Notes on a nanobody against a bacterial acetyltransferase component

Target, the dihydrolipoyllysine-residue acetyltransferase component of the pyruvate dehydrogenase complex from Bacillota (possibly one domain of it): MPKHGLTMREGTVIKWLKKEGEEVKAGEEVVEIFTGKVNIMITAANEGILKKILVNEGCVAEVGTPIGIIEDIN
Binder, a 125-residue nanobody, as it stood at the start: EVQLLESGGGLVQPGGSLRLSCAASGRTSSIFAIGWFRQAPGKGREFVATIRWNGDNTYYGDSVKGRFTISRDNSKNTAYLQMNSLRAEDTAVYYCAATVAIIPFGMDEDFVDYWGQGTQVTVSS

A model of the two together, with the target as the first chain:
């Protein structure tokens, strides 16, 4: 779905390793993305809760757009 | 909740270098990615670069790739943009930007959660 320079690439969400509502720890793997060339594993930078999944497994994640939300614990 | 403060802007000659800093404060634990946009007079905001807050991934706009380097120092809650081989067309106000949502590739200004006030970079002889 590329249209313009900064928005031209996308990837596919392969697997969410956490469920909505699940606690994540710093450095923990959260979601795997396939870019058409390599797999990228997204890890949590800090402790939090996977609050919302916006792009489900098997669906396209467009450049610049969110695929999920981690809310910090507090 | 999160405050971003840019510094390091200024006047530089073509071919020169400049390093911008973006200090984050407040609830910085919520940040997924931090990056930079720029806006030249009379133009829209252009994506420059982004880095994961934990440092795993970087993404660059086509116009700056190979010349600019984004980095971060977790101990100081600060991101940096090293700008080398500067050109007149790099003249702009540079804005620090942060997202809390998981955005795996780049950063779209429509989904930025926090903006800095901007710092002027002028490339002129």
């Amino acid at each position: 779905m590329p249209k313009h320079g900064l928005t031209m690439r996308e990837g596919t969400v392969i697997k969410w390793l956490k469920k909505e509502g699940e606690e994540v720890k710093a450095g923990e793997e959260v979601v795997e993305i396939f870019t058409g060339k390599v797999n990228i594993m997204i890890t949590a930078a800090n402790e939090g809760i996977l609050k919302k999944i916006l792009v489900n497994e098997g669906c396209v994640a467009e450049v610049g757009t969110p695929i999920g939300i981690i809310e910090d614990i507090n | 909740e999160v405050q971003l403060l840019e510094s390091g802007g200024g006047l530089v000659q073509p071919g020169g270098s400049l390093r911008l800093s973006c200090a984050a404060s407040g609830r910085t634990s919520s940040i997924f990615a931090i990056g930079w946009f720029r806006q030249a007079p009379g133009k829209g905001r252009e994506f420059v670069a982004t880095i994961r807050w934990n440092g795993d991934n970087t993404y660059y706009g086509d116009s700056v790739k190979g010349r600019f380097t984004i980095s971060r120092d977790n101990s100081k809650n600060t991101a940096y943009l090293q700008m080398n081989s500067l050109r007149a067309e790099d003249t702009a106000v540079y804005y620090c930007a942060a997202t809390v949502a998981i955005i795996p590739f780049g950063m779209d200004e429509d989904f930025v959660d926090y903006w800095g006030q901007g710092t002027q970079v002028t490339v002129s002889s």

The binder was numbered sequentially along its chain, not by an antibody scheme. The target site combined a greasy strand surface (W16, I42, I70) with the loops M1 to M8, A44 to N46 and V63 to I67; E62 and D72 supplied negative charge. At the start, CDR3 held most of the modelled interface. Its I102 packed on W16, I67, G68 and I70, I103 on G64, T65 and P66, P104 on I67, and F105 on I33, T35 and V63. In CDR1, R27 formed a salt bridge with D72, S29 bonded to N46 and D72, and F32 packed on I42. All structures and binding outcomes here were computed by a model; nothing was measured.

Change: R27→Y with Y59→N. Predicted binding was much weakened relative to the current lead, which stayed the starting design. R27 in CDR1 had formed a salt bridge with the target's D72, while Y59 in CDR2 had only grazed L6 and V63. The mutant's placement was too uncertain to read new contacts. Tyrosine carries no positive charge, so losing the salt bridge may have contributed, but the two changes were not separated.

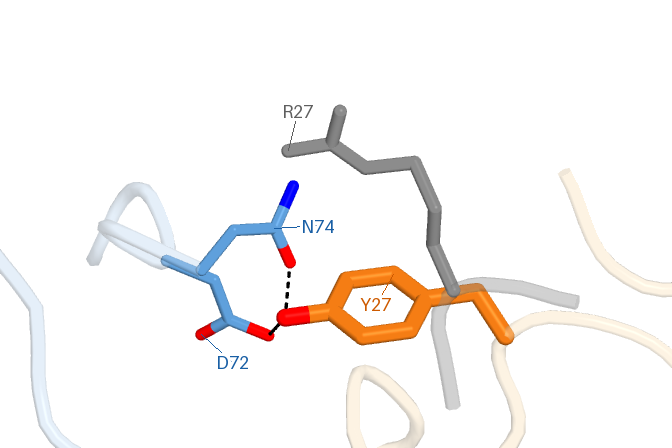
Close-up of R27→Y, with the old side chain in gray, the new one in orange and the target's D72 and N74 in blue. Only one of the repeated predictions is pictured each time, with dashes for its possible hydrogen bonds; some don't hold up in repeat predictions, and the text doesn't count them.

Honestly, the I103→Y mutant looked like a large step backward in the predictions, and the lead was kept. I103, in CDR3, had packed on the target's G64, T65 and P66. No reliable pose came back for Y103. This was a lone change, so the drop belonged to it; the larger, more polar tyrosine perhaps did not fit where isoleucine had.

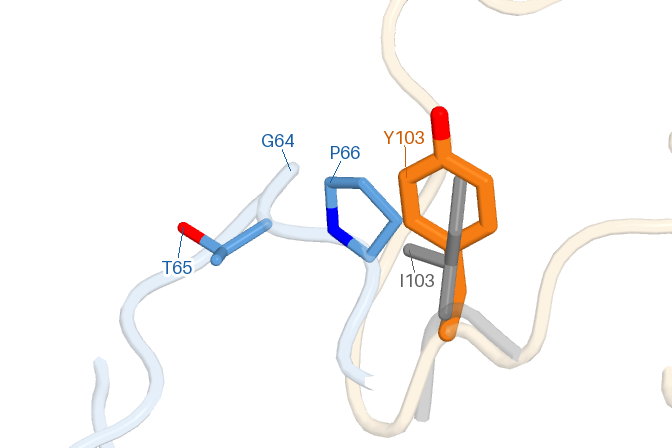
Close-up of I103→Y beside the target's G64, T65 and P66.

With R27→D and D56→S made together, predicted binding to the target went down, and the lead did not change. R27 again lost its salt bridge with D72, and aspartate would place negative charge near negative charge, a likely handicap. D56, in CDR2, had no steady contact to lose. The mutant's own contacts could not be read with confidence, and the partner change left some doubt about the cause.

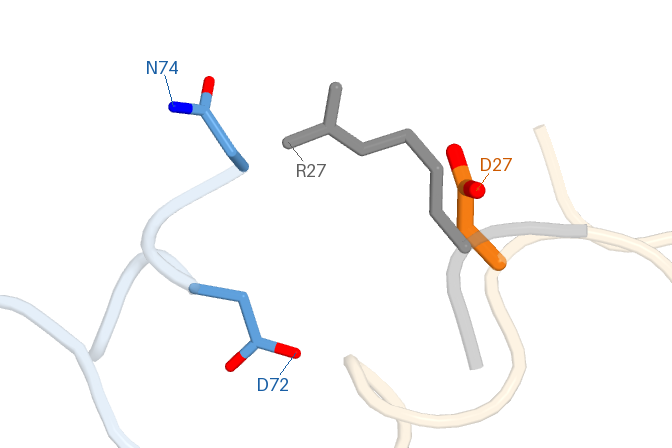
Close-up of R27→D beside the target's D72 and N74.

The complex between the target and the S29→N variant was predicted to bind about as tightly as the current lead, so the change was not carried forward. S29 in CDR1 had bonded to N46 through its backbone, packed on N46 and hydrogen-bonded to D72. N29 kept both N46 contacts and lost the one to D72. That bond therefore seemed to add little by itself.

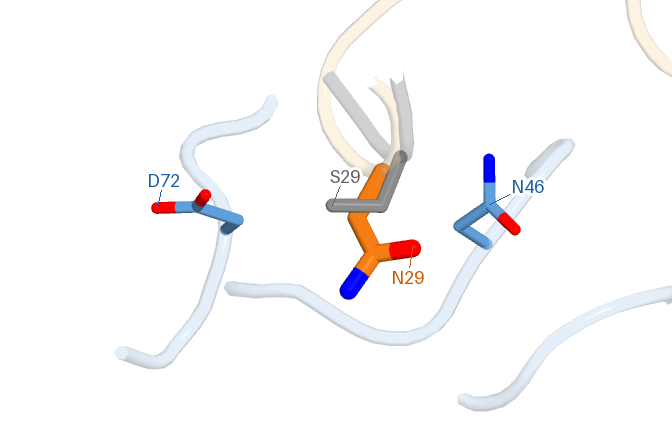
Close-up of S29→N beside the target's N46 and D72.

Change: R52→Q. Predicted binding was improved relative to the current lead, and Q52 was carried forward. R52, in CDR2, had lightly touched M41, I42 and T43; Q52 lightly touched only I42. Elsewhere, the binder's Y59 began to pack on V63. An arginine with no charged partner may have been a poor use of the position, though these small contact shifts did not fully explain the gain.

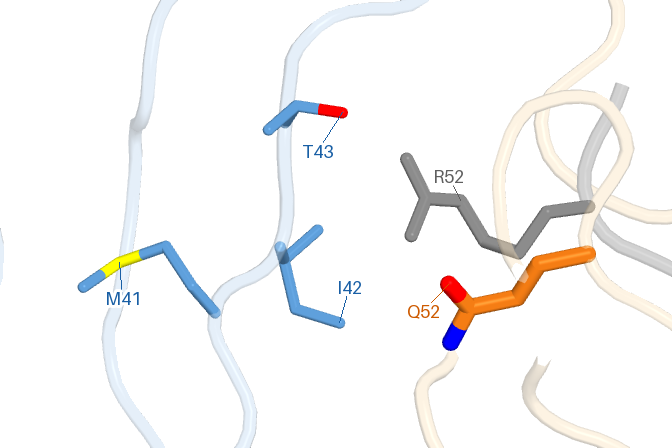
Close-up of R52→Q beside the target's M41, I42 and T43.

Honestly, the F105→E, G106→A mutant looked like a large step backward by prediction, and the lead stayed. F105 in CDR3 had packed on G11, I33, T35 and V63, with a backbone pairing to G64; G106 had lightly touched V63 and G64. The new pose could not be trusted. A charged glutamate probably suited that mostly greasy patch badly, but G106→A could also have done harm.

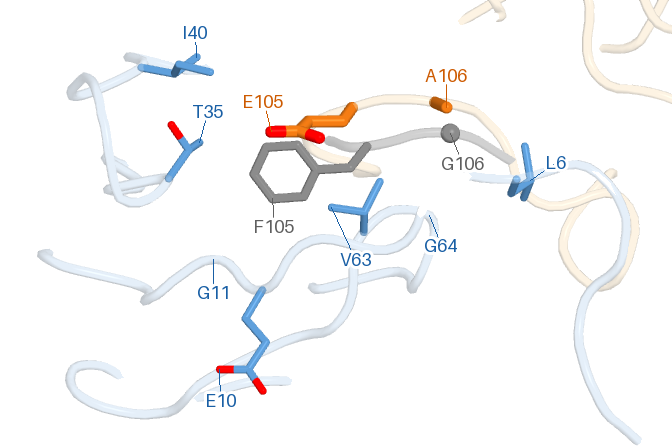
Close-up of F105→E and G106→A, with the target's L6, E10, G11, T35, I40, V63 and G64 drawn.

With F32→Y and P104→R made together, predicted binding to the target went down sharply, and neither was kept. F32 in CDR1 had packed on I42, and P104 in CDR3 on I67. The model gave no dependable placement for either replacement. Both contacts were greasy and both newcomers more polar, a plausible reason for the loss, but its shares could not be divided.

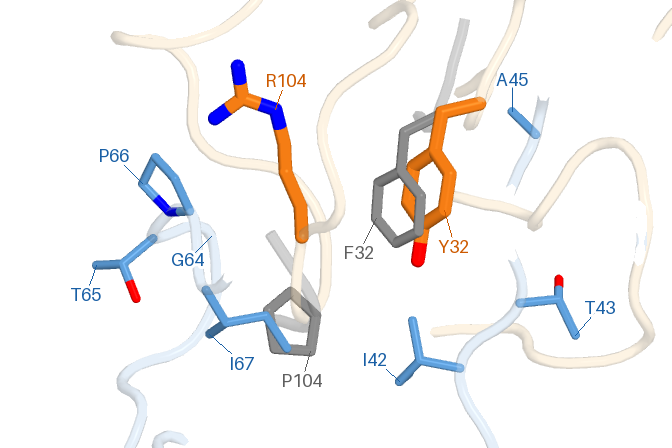
Close-up of F32→Y and P104→R, with the target's I42, T43, A45, G64, T65, P66 and I67 drawn.

The complex between the target and the F105→G, D108→R variant was predicted to bind more tightly than the current lead, and both changes were carried forward. G105 gave up the packing of F105 and only brushed V63. D108 had paired with G64 through the backbone and packed on it; R108 instead packed on L6, V63 and G64, formed a salt bridge with E62 and hydrogen-bonded to T65. R27 now also packed on D72, N54 bonded to the backbone of T43, and A101 packed on P66, while Y59 left V63. Opposite charges at R108 and E62 may have helped, but the pair was only tested together.

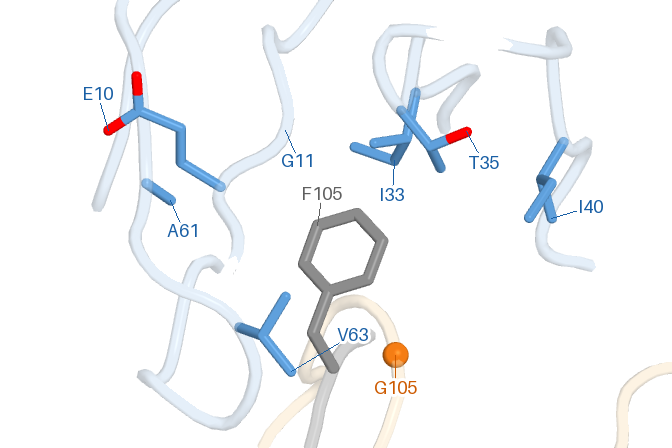
Close-up of F105→G, with the target's E10, G11, I33, T35, I40, A61 and V63 drawn.

Change: A33→S. Predicted binding was much weakened relative to the current lead, which was retained. A33, in CDR1, had no steady target contact, and the mutant's pose was unreliable. The contacts therefore did not explain why so small a change, made alone, cost so much.

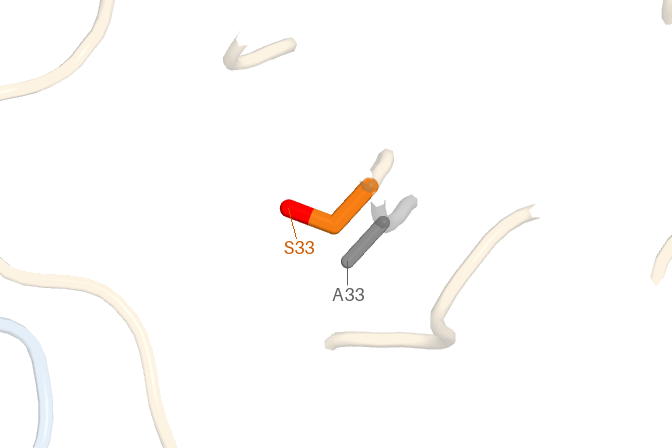
Close-up of A33→S, where no target residue is close enough to be drawn.

Honestly, the N54→W, I103→L mutant looked like a large step backward in the predictions, and the lead stood. N54 in CDR2 had hydrogen-bonded to T43, including its backbone, and packed on A45. I103 had packed on G64 and T65. Neither new side chain could be placed with confidence. Tryptophan is far bulkier than asparagine and may not have fitted, but I103→L could not be cleared.

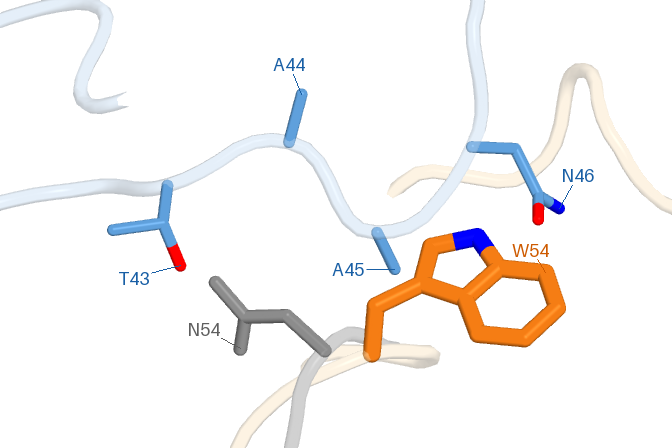
Close-up of N54→W beside the target's T43, A44, A45 and N46.

With S29→L and G105→Y made together, predicted binding to the target went down sharply, and the lead was unchanged. The binder shifted on the target. L29 lost every steady contact, including those to N46 and D72. Y105 packed on E10 and V63, bonded to the backbones of G11 and A61, and paired with G64. S30 took over N46 and I31 reached D72, but F32 lost I42, and P104 and G106 lost their backbone pairings with G64. The new contacts seemingly did not repay the old ones.

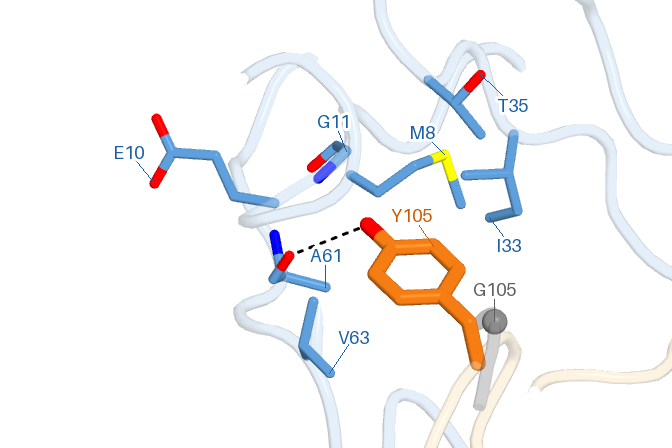
Close-up of G105→Y, with the target's M8, E10, G11, I33, T35, A61 and V63 drawn.

The complex between the target and the P104→H, F111→L variant was predicted to bind much less tightly than the current lead, so neither change was kept. P104 had packed on I67 and paired with G64 through the backbone; F111, also in CDR3, had packed on T65 and P66. The new contacts could not be read. Histidine is more polar than proline, and leucine lacks an aromatic ring; either could have mattered.

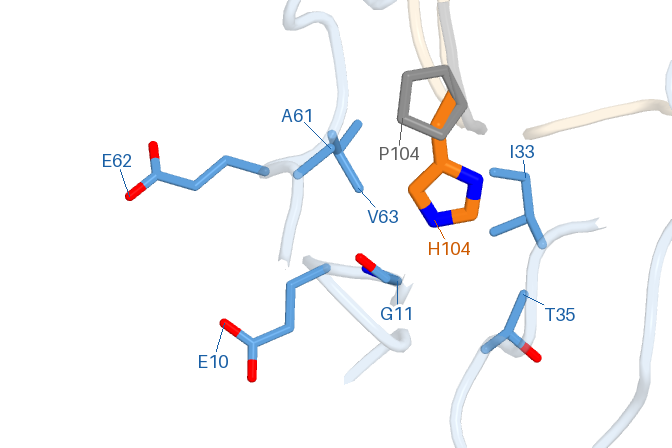
Close-up of P104→H, with the target's E10, G11, I33, T35, A61, E62 and V63 drawn.

Change: F32→Y with D56→G. Predicted binding was much weakened relative to the current lead, which remained in place. F32 had packed on I42, and D56 had only brushed T43. No trustworthy pose followed. Tyrosine's added hydroxyl may sit poorly against greasy I42, though the partner change kept this uncertain.

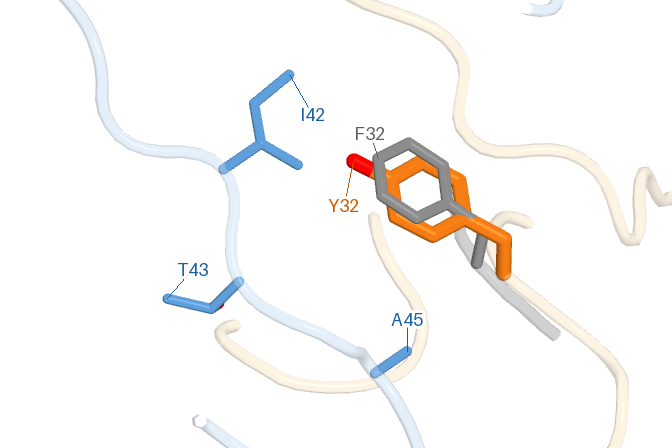
Close-up of F32→Y beside the target's I42, T43 and A45.

Honestly, the W53→L, N54→G mutant looked like an improvement in the predictions, and both changes were carried forward. W53 in CDR2 had packed on A45, which L53 only grazed. G54 lost the hydrogen bonds of N54 to T43 and lightly touched T43, A44 and A45. Meanwhile the framework residue K65 gained packing on G5 and a bond to its backbone. Smaller side chains may have relaxed the fit here, but the contacts did not settle the reason.

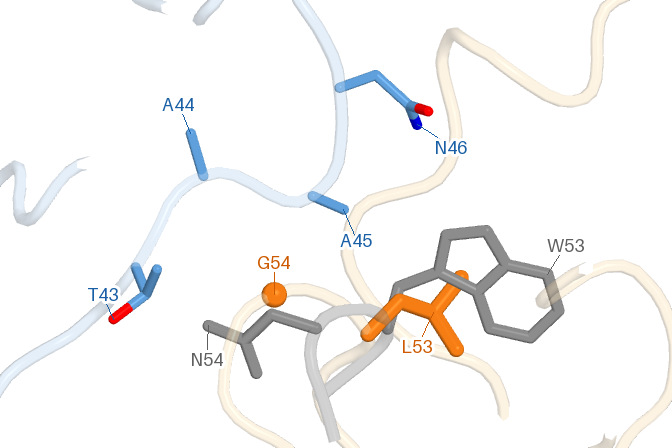
Close-up of W53→L and N54→G beside the target's T43, A44, A45 and N46.

With F32→I and P104→K made together, predicted binding to the target went down sharply, and the lead was kept. F32 had packed on I42, and P104 on I67 with a backbone pairing to G64. The mutant had no dependable pose. Isoleucine is greasy but not aromatic, and lysine brings charge to a greasy contact; either might explain the loss.

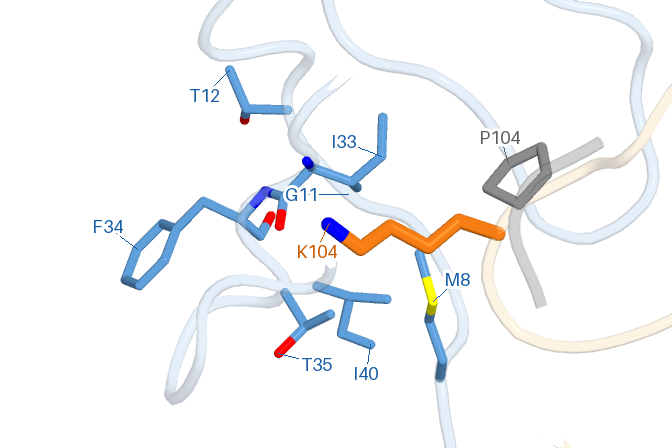
Close-up of P104→K, the variant laid onto the earlier design's pose, with the target's M8, G11, T12, I33, F34, T35 and I40 drawn.

The complex between the target and the I102→T, P104→L variant was predicted to bind much less tightly than the current lead, so both changes were dropped. T102 kept the backbone pairings with I67 and G68 and packing on I42 and I67, but lost packing on W16, G68 and I70. L104 held I67 and G64 and added G11, I33 and A61. S29 lost packing on D72, and R108 on V63. The smaller, more polar threonine probably filled the greasy surface less well.

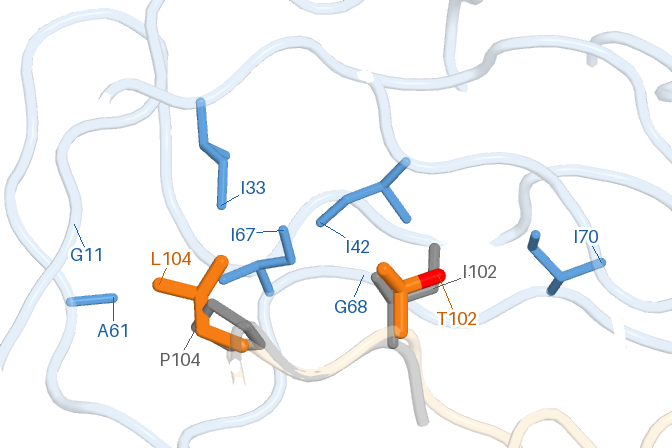
Close-up of I102→T and P104→L, with the target's G11, I33, I42, A61, I67, G68 and I70 drawn.

Change: I31→V with G54→N. Predicted binding was weakened relative to the current lead, which was retained. V31 lost light touches on A45 and N46. N54 regained side-chain bonding to the backbone of T43, added a bond from its own backbone and packed on A45. However, S29 lost packing on D72, and N57 and K65 lost bonds to the backbones of M41 and G5. Local gains at N54 perhaps cost more elsewhere.

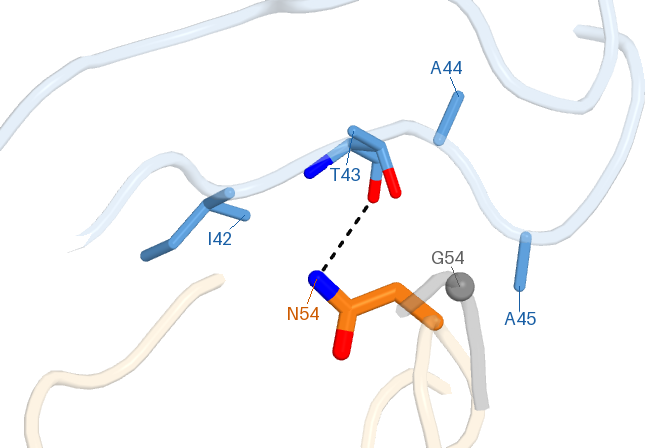
Close-up of G54→N beside the target's I42, T43, A44 and A45.

Honestly, the D56→G, R108→N mutant looked like a wash by prediction, and the lead stayed. D56 had packed on M1, a contact G56 lost. N108 kept packing on G64 but gave up V63, T65 and the salt bridge with E62. K65 also lost G5. The expected penalty did not appear, so that salt bridge may contribute only modestly.

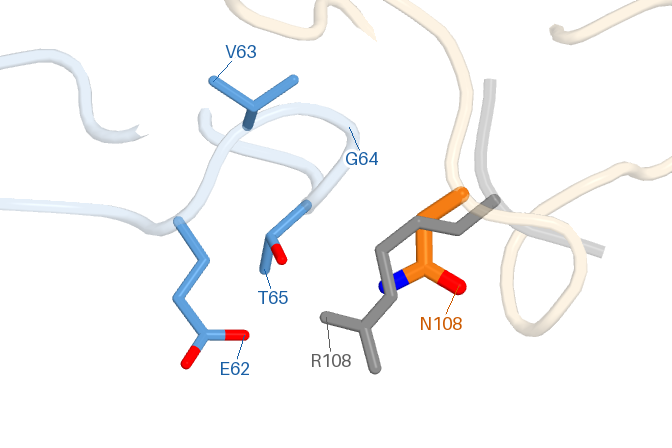
Close-up of R108→N beside the target's E62, V63, G64 and T65.

With T58→Q and R108→A made together, predicted binding to the target stayed about where it was, and neither was carried forward. T58 in CDR2 had lightly touched K3 and H4; Q58 packed on K3 and paired with H4 through the backbone. A108 packed only on G64, losing the salt bridge with E62, and S29 lost packing on D72. The gains at Q58 may have offset the loss at A108.

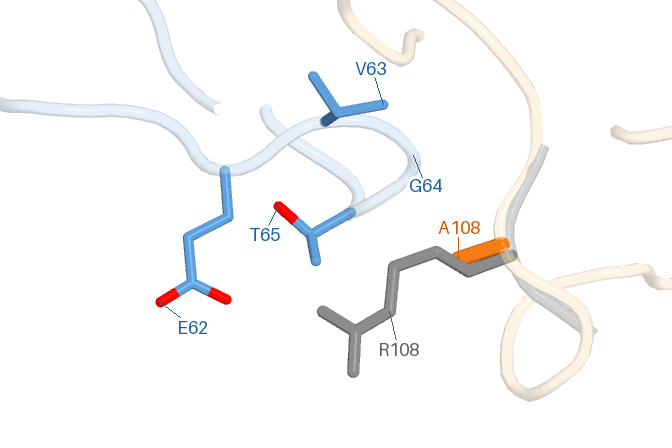
Close-up of R108→A beside the target's E62, V63, G64 and T65.

The best design overall was the current lead carrying Q52, L53, G54, G105 and R108, predicted to bind far better than the start: EVQLLESGGGLVQPGGSLRLSCAASGRTSSIFAIGWFRQAPGKGREFVATIQLGGDNTYYGDSVKGRFTISRDNSKNTAYLQMNSLRAEDTAVYYCAATVAIIPGGMREDFVDYWGQGTQVTVSS

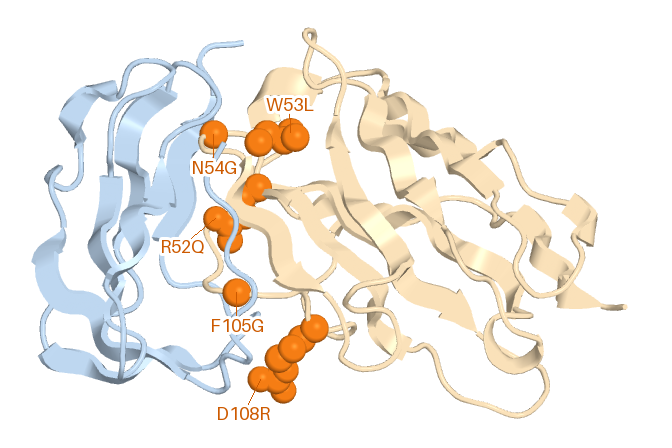
The whole final complex, with the target in pale blue, the binder in pale orange and the side chains that differ from the start as orange spheres.

The predictions favored a binder that covers the target's greasy surface with CDR3. Position 102 appeared to want a greasy side chain such as isoleucine against W16, I42, I67 and I70. I103 was best kept, since tyrosine alone cost much. Proline was favored at 104, where every replacement accompanied a large loss, and phenylalanine at 32 and 111, though those changes always came with partners. A positive charge at 27 suited D72. At 105, glycine served better than the bulkier or charged choices, again with partners present. At 108, arginine could reach E62, but asparagine and alanine held level in combination, so it looked useful rather than essential. In CDR2, glutamine at 52 helped by itself, while a small residue at 54 did better than asparagine or tryptophan in the pairs tried. S29 tolerated asparagine, whereas leucine there came with a large loss. A33 was best left alone, even without a target contact. What to avoid, on these predictions, was charge or added polarity against the greasy patches, bulk at 54, and loss of the positive charge facing D72.